# Reading an antibody interface on a bacterial nucleotidyltransferase domain

Our target was a bacterial nucleotidyltransferase domain-containing protein, and the sequence used may represent just one domain of it.

Target sequence: MDDTYIYSLAEEIKRKFNPEKIILFGSYAYGTPGEDSDIDLLVIMDTDLSVKEQAFLIRRELNSSIPIDILVKTPGEIEERFKLGDFFIKKIIEKGIVL

The site centered on the target's first helix, roughly Asp3 to Arg15. Around it lay target Tyr28 and Ala29, a loop from Asn63 to Ser65, and a hydrophobic tail from Ile97 to Leu99.

The binder was an antibody Fv, and it began like this: VH: DVQLQESGPSLVKPSQTLSLTCSVTGDSVDRRLYSWIRKFPGNRLEYMGYVFALGRTGYNPSLKSRISITRDTSKNQYYLDLNSVTTEDTATYYCANGLLDYWGQGTLVTVSA VL: DIVLTQSPATLSVTPGNSVSLSCRASQSLFSHLHWYQQKSHESPRLLIKFADDLESGIPSRFSGSGSGTDFTLSINSVETEDFGMYFCQQSYSSPFTFGGGTKLEIK

The two are predicted to dock like this:
Amino acid sequence: MDDTYIYSLAEEIKRKFNPEKIILFGSYAYGTPGEDSDIDLLVIMDTDLSVKEQAFLIRRELNSSIPIDILVKTPGEIEERFKLGDFFIKKIIEKGIVL
Amino acid sequence: DVQLQESGPSLVKPSQTLSLTCSVTGDSVDRRLYSWIRKFPGNRLEYMGYVFALGRTGYNPSLKSRISITRDTSKNQYYLDLNSVTTEDTATYYCANGLLDYWGQGTLVTVSA
Amino acid sequence: DIVLTQSPATLSVTPGNSVSLSCRASQSLFSHLHWYQQKSHESPRLLIKFADDLESGIPSRFSGSGSGTDFTLSINSVETEDFGMYFCQQSYSSPFTFGGGTKLEIK
């Protein structure tokens, strides 16, 4: 797995769903990915669906044979969790790779 | 309104290092994936490699350890170094951004004694 | 490396007629295949992203289709400005690879 494929997936999401931002996190962003590591993407977007339903639609549209973990959060959710000191969200925002 | 411009020598001698600069305007060089591509005589295109976020690089295995791609975010530039060139490295060299959305003009580099 | 085979190598056409250019991949790309035009003394220009997504500013006479291993670039009513080289390029696997090109020339 290399960065060019991850970048290509992010561009596909951008064209199909027009998110505000996509951030790569986890081992592919700041660790050492192993053979069993998923690609972890945070997709920040507004949606009329639940964030879990939106994540499911994104995974379906990618048609990827490679394991991808899609996490959808709205901009408001991100702002709120960041202010509350959510370590998980803060690390993604501060250390993740914006695609 | 991203613009990329290659610069560097047009003639390099065999066994030397070919060094090129890509100057980027309209985007930050550390924000996206930035690539080098070359076109040989006879219209064959070869992807050479990239520099990405946090300075992470990836290189075409065909270039082995001869290639190095680096960047300078303060100048908004990125660079190609290709060591130990031969006449087979004669090509037009391009810088490009993202999924190769924007390309520079290209610069012809001739490797000749 | 993923091999992209373009055919034909040269395509002669009278302006006003329509053409189709083929790109075949050695393995499935899904939709991660892109098309470029390159005229003499110019850099490549992106025409189509992700098999069928026409790039902004490209004339609507260009269209793309296909998925998996077989892809087609179609040009309806070829104009004199369309003559030149056409390349396909895949972004599914490292390294990115290009097809050998199709030269579109006046008949």

I'll mark antibody residues HC for heavy chain and LC for light chain, numbered sequentially along each. Every mutant was compared with the parent sequence, meaning the best design up to that point. All structures and binding outcomes here were computer predictions, and none was measured.

## The heavy chain at target Asp3

We began with lysine in place of HC Tyr50, in CDR-H2, and the mutant scored far below the parent sequence. The tyrosine had hydrogen-bonded to target Asp3 and rested against both Asp3 and Thr4. A positive charge might seem a natural partner for aspartate, but the model could no longer place the antibody reliably. Presumably a flexible amine was a poor substitute for a rigid ring and its hydroxyl.

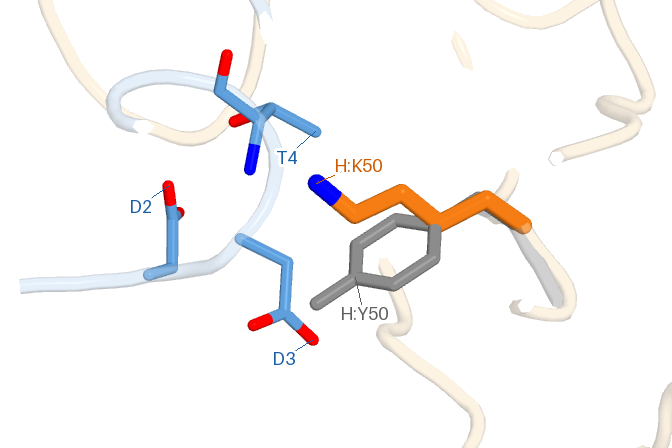
Lysine (orange) in place of HC Tyr50 (gray), overlaid on the parent pose, with target Asp2, Asp3 and Thr4 in blue. Each close-up shows one of several predicted models, with close polar atoms joined by dashes; the text goes by what most predictions agree on, which may be fewer bonds.

Asparagine in place of HC Arg56, in the same loop, was computed to be strongly unfavorable. Arginine had formed a salt bridge with target Asp3 and a hydrogen bond to the backbone of target Tyr28. The mutant gave no dependable pose, but a short, neutral amide probably could not span those partners.

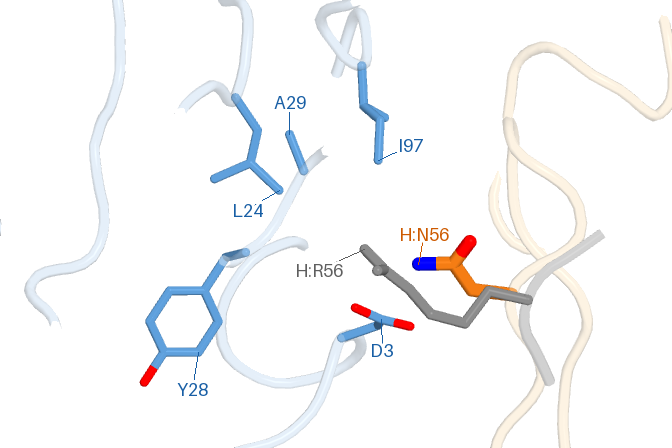
Asparagine in place of HC Arg56, overlaid on the parent pose, with target Asp3, Tyr28 and Ala29.

## CDR-L3 and CDR-H2 around the first helix

Over in CDR-L3, aspartate in place of LC Tyr92 underperformed in silico. The tyrosine had lain against target Tyr5 and hydrogen-bonded to target Ser65. Aspartate lost that bond and only grazed Tyr5, which suggested that a small charged group offered too little surface to an aromatic neighbor.

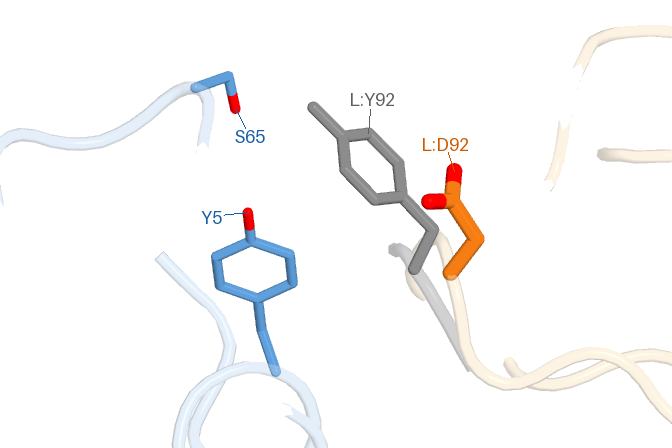
Aspartate in place of LC Tyr92, with target Tyr5 and Ser65.

With leucine in place of HC Phe52, in CDR-H2, the antibody was much less likely to bind, by the model. The ring had touched target Asp3 and Tyr7 on the helix, along with Ile97 and Leu99 on the tail. Leucine kept the hydrophobic character, yet the complex became uncertain. Bridging helix and tail may have depended on a broad, flat side chain.

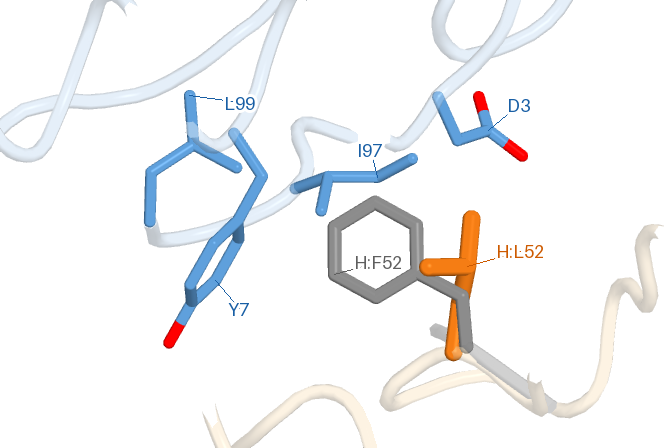
Leucine in place of HC Phe52, overlaid on the parent pose, with target Asp3, Tyr7, Ile97 and Leu99.

Next came asparagine in place of LC Ser91, in CDR-L3, which scored far below the parent sequence. The serine had hydrogen-bonded to target Ser8. Asparagine can make hydrogen bonds too, so its extra bulk may have been the trouble, though there was no trustworthy pose to check that against.

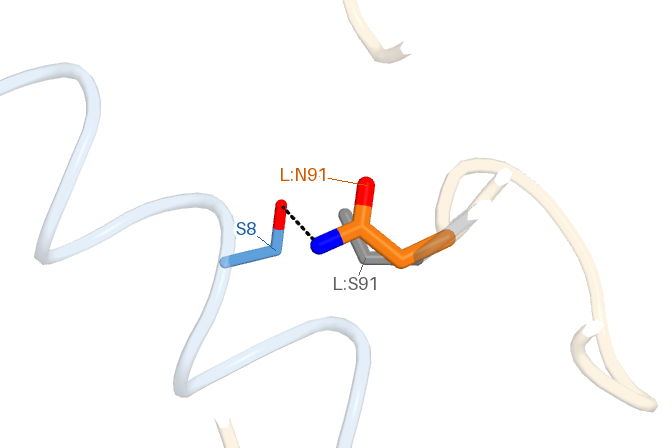
Asparagine in place of LC Ser91, with target Ser8.

Tyrosine in place of HC Arg56 underperformed badly in silico. Where arginine had linked target Asp3 to the Tyr28 backbone, the model now found no convincing arrangement. A large neutral residue had failed like the smaller one, pointing to a need for arginine's charge or its hydrogen-bonding geometry.

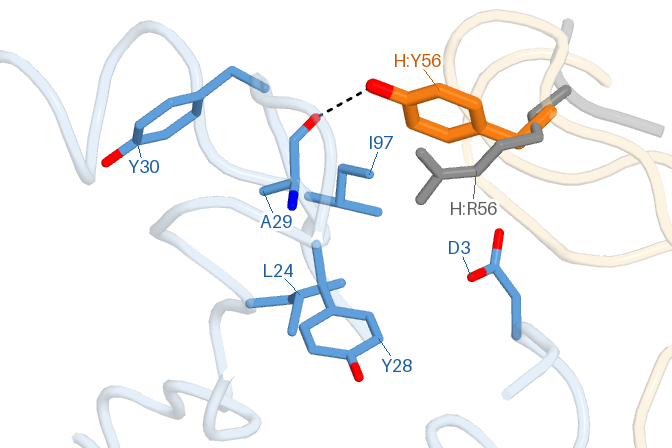
Tyrosine in place of HC Arg56, with target Asp3, Tyr28, Ala29 and Tyr30.

## The Asn63 edge and the CDR-H2 aromatics

In CDR-L1, proline in place of LC Phe30 was computed to be highly unfavorable. Phenylalanine had leaned on target Asn63, at the edge of the site, and with proline the antibody's placement became unreliable. Because proline restricts the backbone and lacks an amide hydrogen, it may have distorted the loop.

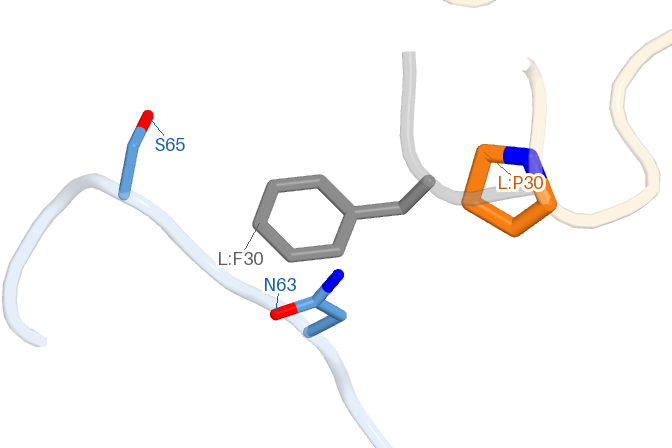
Proline in place of LC Phe30, with target Asn63 and Ser65.

Glycine in place of HC Phe52 also scored far below the parent sequence. This swap removed the whole side chain that had joined the target's helix and tail, and no credible complex emerged. It likely left a gap and may have loosened CDR-H2 as well.

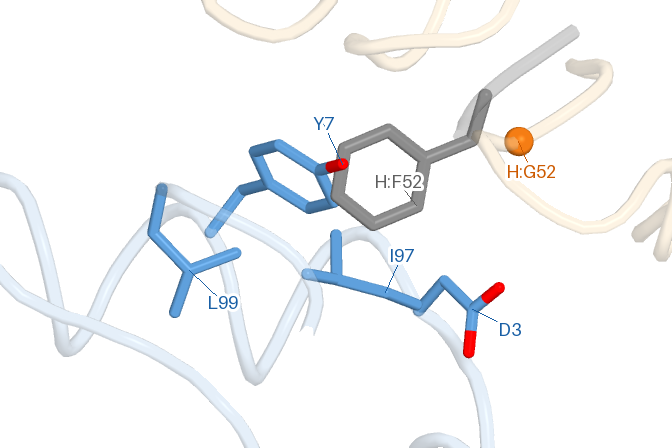
Glycine in place of HC Phe52, with target Asp3, Tyr7, Ile97 and Leu99.

Aspartate in place of HC Tyr50 made binding much less likely, by the model. The ring that had covered target Asp3 and Thr4 was gone, and the pose was unresolved. Repulsion from Asp3 could have contributed, but since lysine had failed too, losing the tyrosine itself was the simpler explanation.

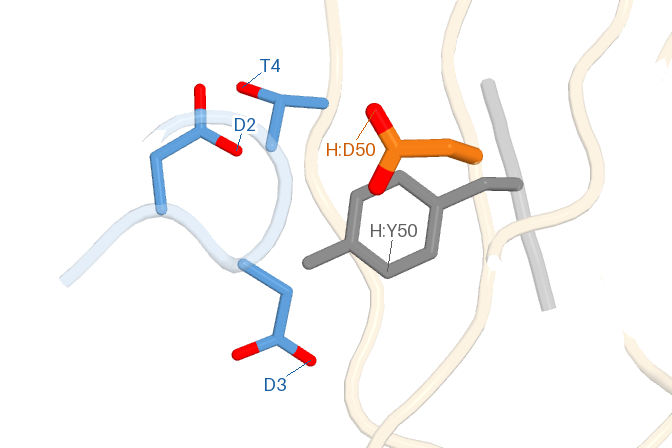
Aspartate in place of HC Tyr50, with target Asp2, Asp3 and Thr4.

Valine in place of LC Phe30 scored about level with the parent sequence. It still met target Asn63, although LC Phe50 lost its contact with target Glu11. So this edge apparently did not require a ring, which fitted a backbone explanation for proline. The swap was not kept, and the starting design remained the parent sequence.

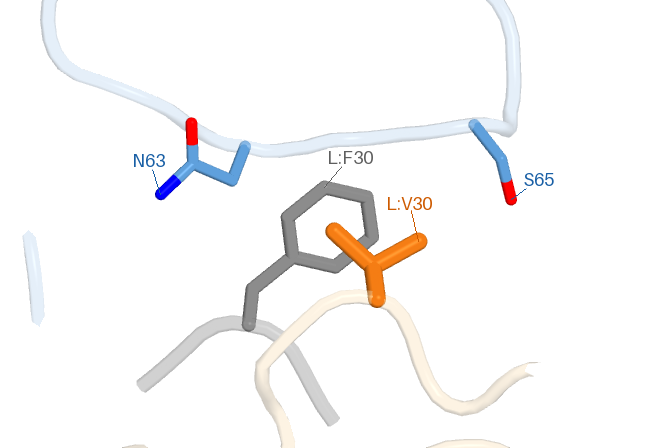
Valine in place of LC Phe30, with target Asn63 and Ser65.

## The light chain from Thr4 to Arg15 of the target

Methionine in place of LC Phe96, in CDR-L3, outperformed the parent sequence in silico and was carried forward. Both side chains sat against target Thr4, so the contacts alone did not explain the gain. Perhaps the flexible methionine fitted more comfortably around the branched threonine.

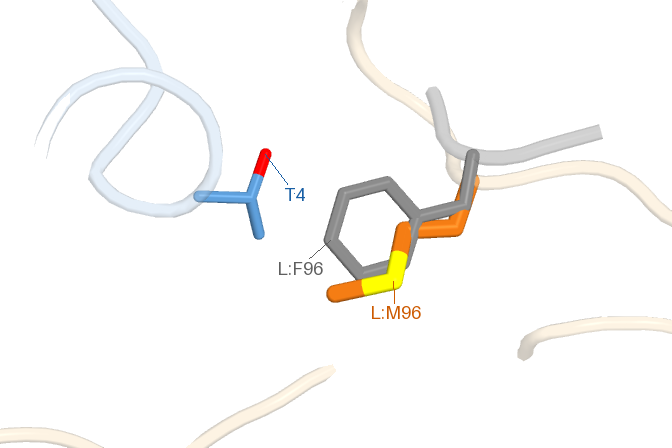
Methionine in place of LC Phe96, with target Thr4.

On that background, glutamine in place of LC Asp53, in CDR-L2, was computed to be unfavorable and was dropped. Aspartate had made a salt bridge with target Arg15. Glutamine still touched that arginine and hydrogen-bonded to it, and LC Tyr92 gained packing against target Ser65. Those contacts seemingly did not repay the loss of a complementary charge.

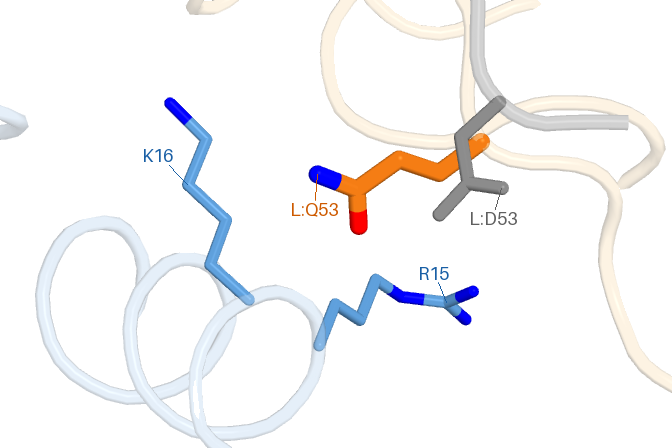
Glutamine in place of LC Asp53, with target Arg15 and Lys16.

Then methionine in place of LC Tyr92 scored above the parent sequence, and it was kept alongside LC Met96. It preserved the packing against target Tyr5 while giving up the hydrogen bond to target Ser65. Recall that aspartate here had lost the bond and most of the packing. Together, these mutants suggested that nonpolar contact with Tyr5 mattered more than the bond.

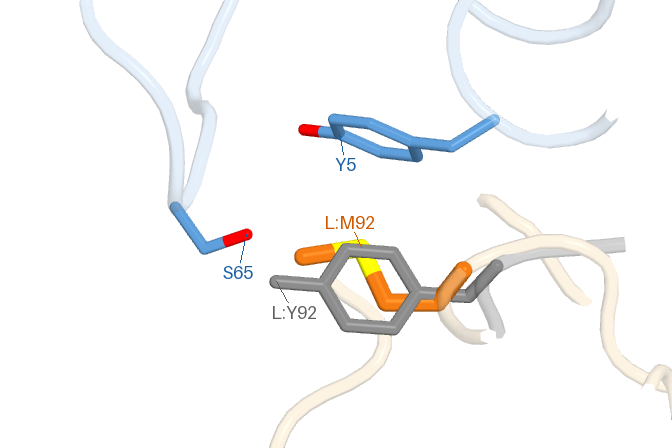
Methionine in place of LC Tyr92, with target Tyr5 and Ser65.

## The heavy chain between helix and tail

With glycine in place of HC Arg56, the mutant underperformed by a wide margin in silico. In this parent sequence, arginine had paired with target Asp3, hydrogen-bonded to the target backbone at Tyr28 and Ala29, and touched target Met1 and Ile97. Glycine had no side chain to offer, and the model settled on no reliable pose. That strengthened the case for arginine's long, charged reach.

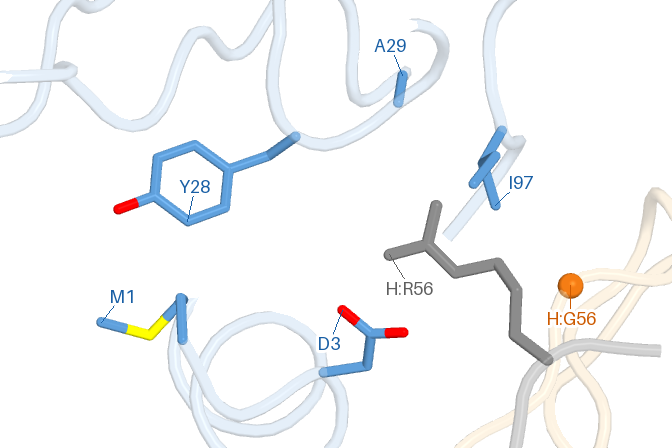
Glycine in place of HC Arg56, with target Met1, Asp3, Tyr28, Ala29 and Ile97.

Methionine in place of HC Phe52 scored far below the parent sequence. It retained contact with target Asp3 but lost target Tyr7, Ile97 and Leu99. HC Ala53 also came away from target Ile97, and LC Ser31 lost a hydrogen bond to target Glu12, while LC Ser94 gained one to target Thr4. As with leucine, a hydrophobic chain apparently could not stand in for the ring.

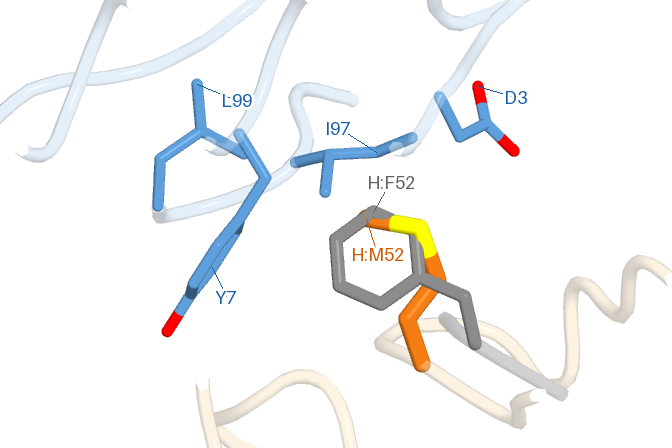
Methionine in place of HC Phe52, with target Asp3, Tyr7, Ile97 and Leu99.

Proline in place of HC Arg32, in CDR-H1, made the antibody more likely to bind, by the model, and was retained. Arginine had scarcely reached target Tyr7, whereas proline nestled against target Tyr7, Val98 and Leu99. Its compact nonpolar ring probably suited that hydrophobic patch. The gain came despite some apparent costs: HC Phe52 lost target Leu99, HC Arg56 lost target Ile97, and HC Arg31 moved near another positive charge, target Lys14.

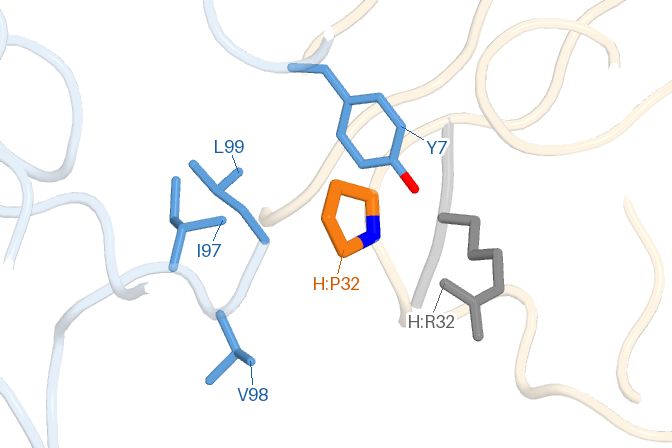
Proline in place of HC Arg32, with target Tyr7, Ile97, Val98 and Leu99.

## The interface as a whole

The best design combined methionine in place of LC Phe96, methionine in place of LC Tyr92, and proline in place of HC Arg32. It scored far above the starting antibody, and its interface was predicted with confidence.

Final sequence: VH: DVQLQESGPSLVKPSQTLSLTCSVTGDSVDRPLYSWIRKFPGNRLEYMGYVFALGRTGYNPSLKSRISITRDTSKNQYYLDLNSVTTEDTATYYCANGLLDYWGQGTLVTVSA VL: DIVLTQSPATLSVTPGNSVSLSCRASQSLFSHLHWYQQKSHESPRLLIKFADDLESGIPSRFSGSGSGTDFTLSINSVETEDFGMYFCQQSMSSPMTFGGGTKLEIK

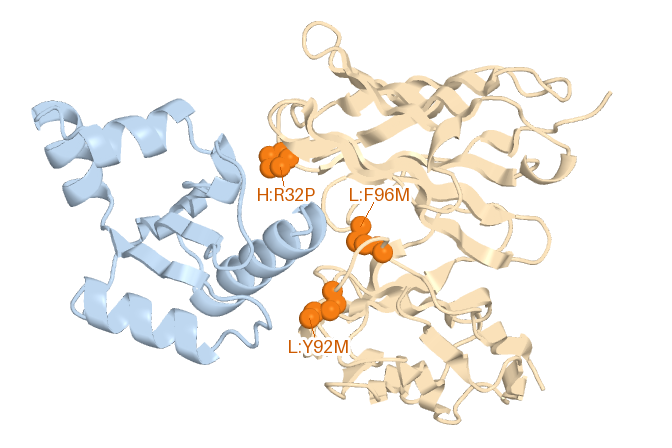
The whole final complex, with the target in pale blue, the antibody in pale orange, and side chains that differ from the start as orange spheres.

So what did this target want? Around target Asp3, the predictions favored tyrosine at HC 50 and arginine at HC 56, with phenylalanine at HC 52 bridging helix and tail. Farther along the helix, they favored a small serine at LC 91 facing target Ser8, and a negative charge at LC 53 facing target Arg15. HC Leu33, HC Leu99, LC His32 and LC Phe50 also lined the helix, but were never varied.

The predicted gains came from nonpolar side chains: methionine at LC 96 against target Thr4, methionine at LC 92 against target Tyr5, and proline at HC 32 against target Tyr7 and the tail. At LC 30, either phenylalanine or valine served.

The predictions argued against replacing those CDR-H2 anchors, even with a hydrophobic substitute at HC 52. They also disfavored asparagine at LC 91, aspartate at LC 92, a neutral amide at LC 53 and proline at LC 30. Methionine and proline each helped in one place and hurt in another, so the favored side chain depended on the loop that carried it and the surface it faced.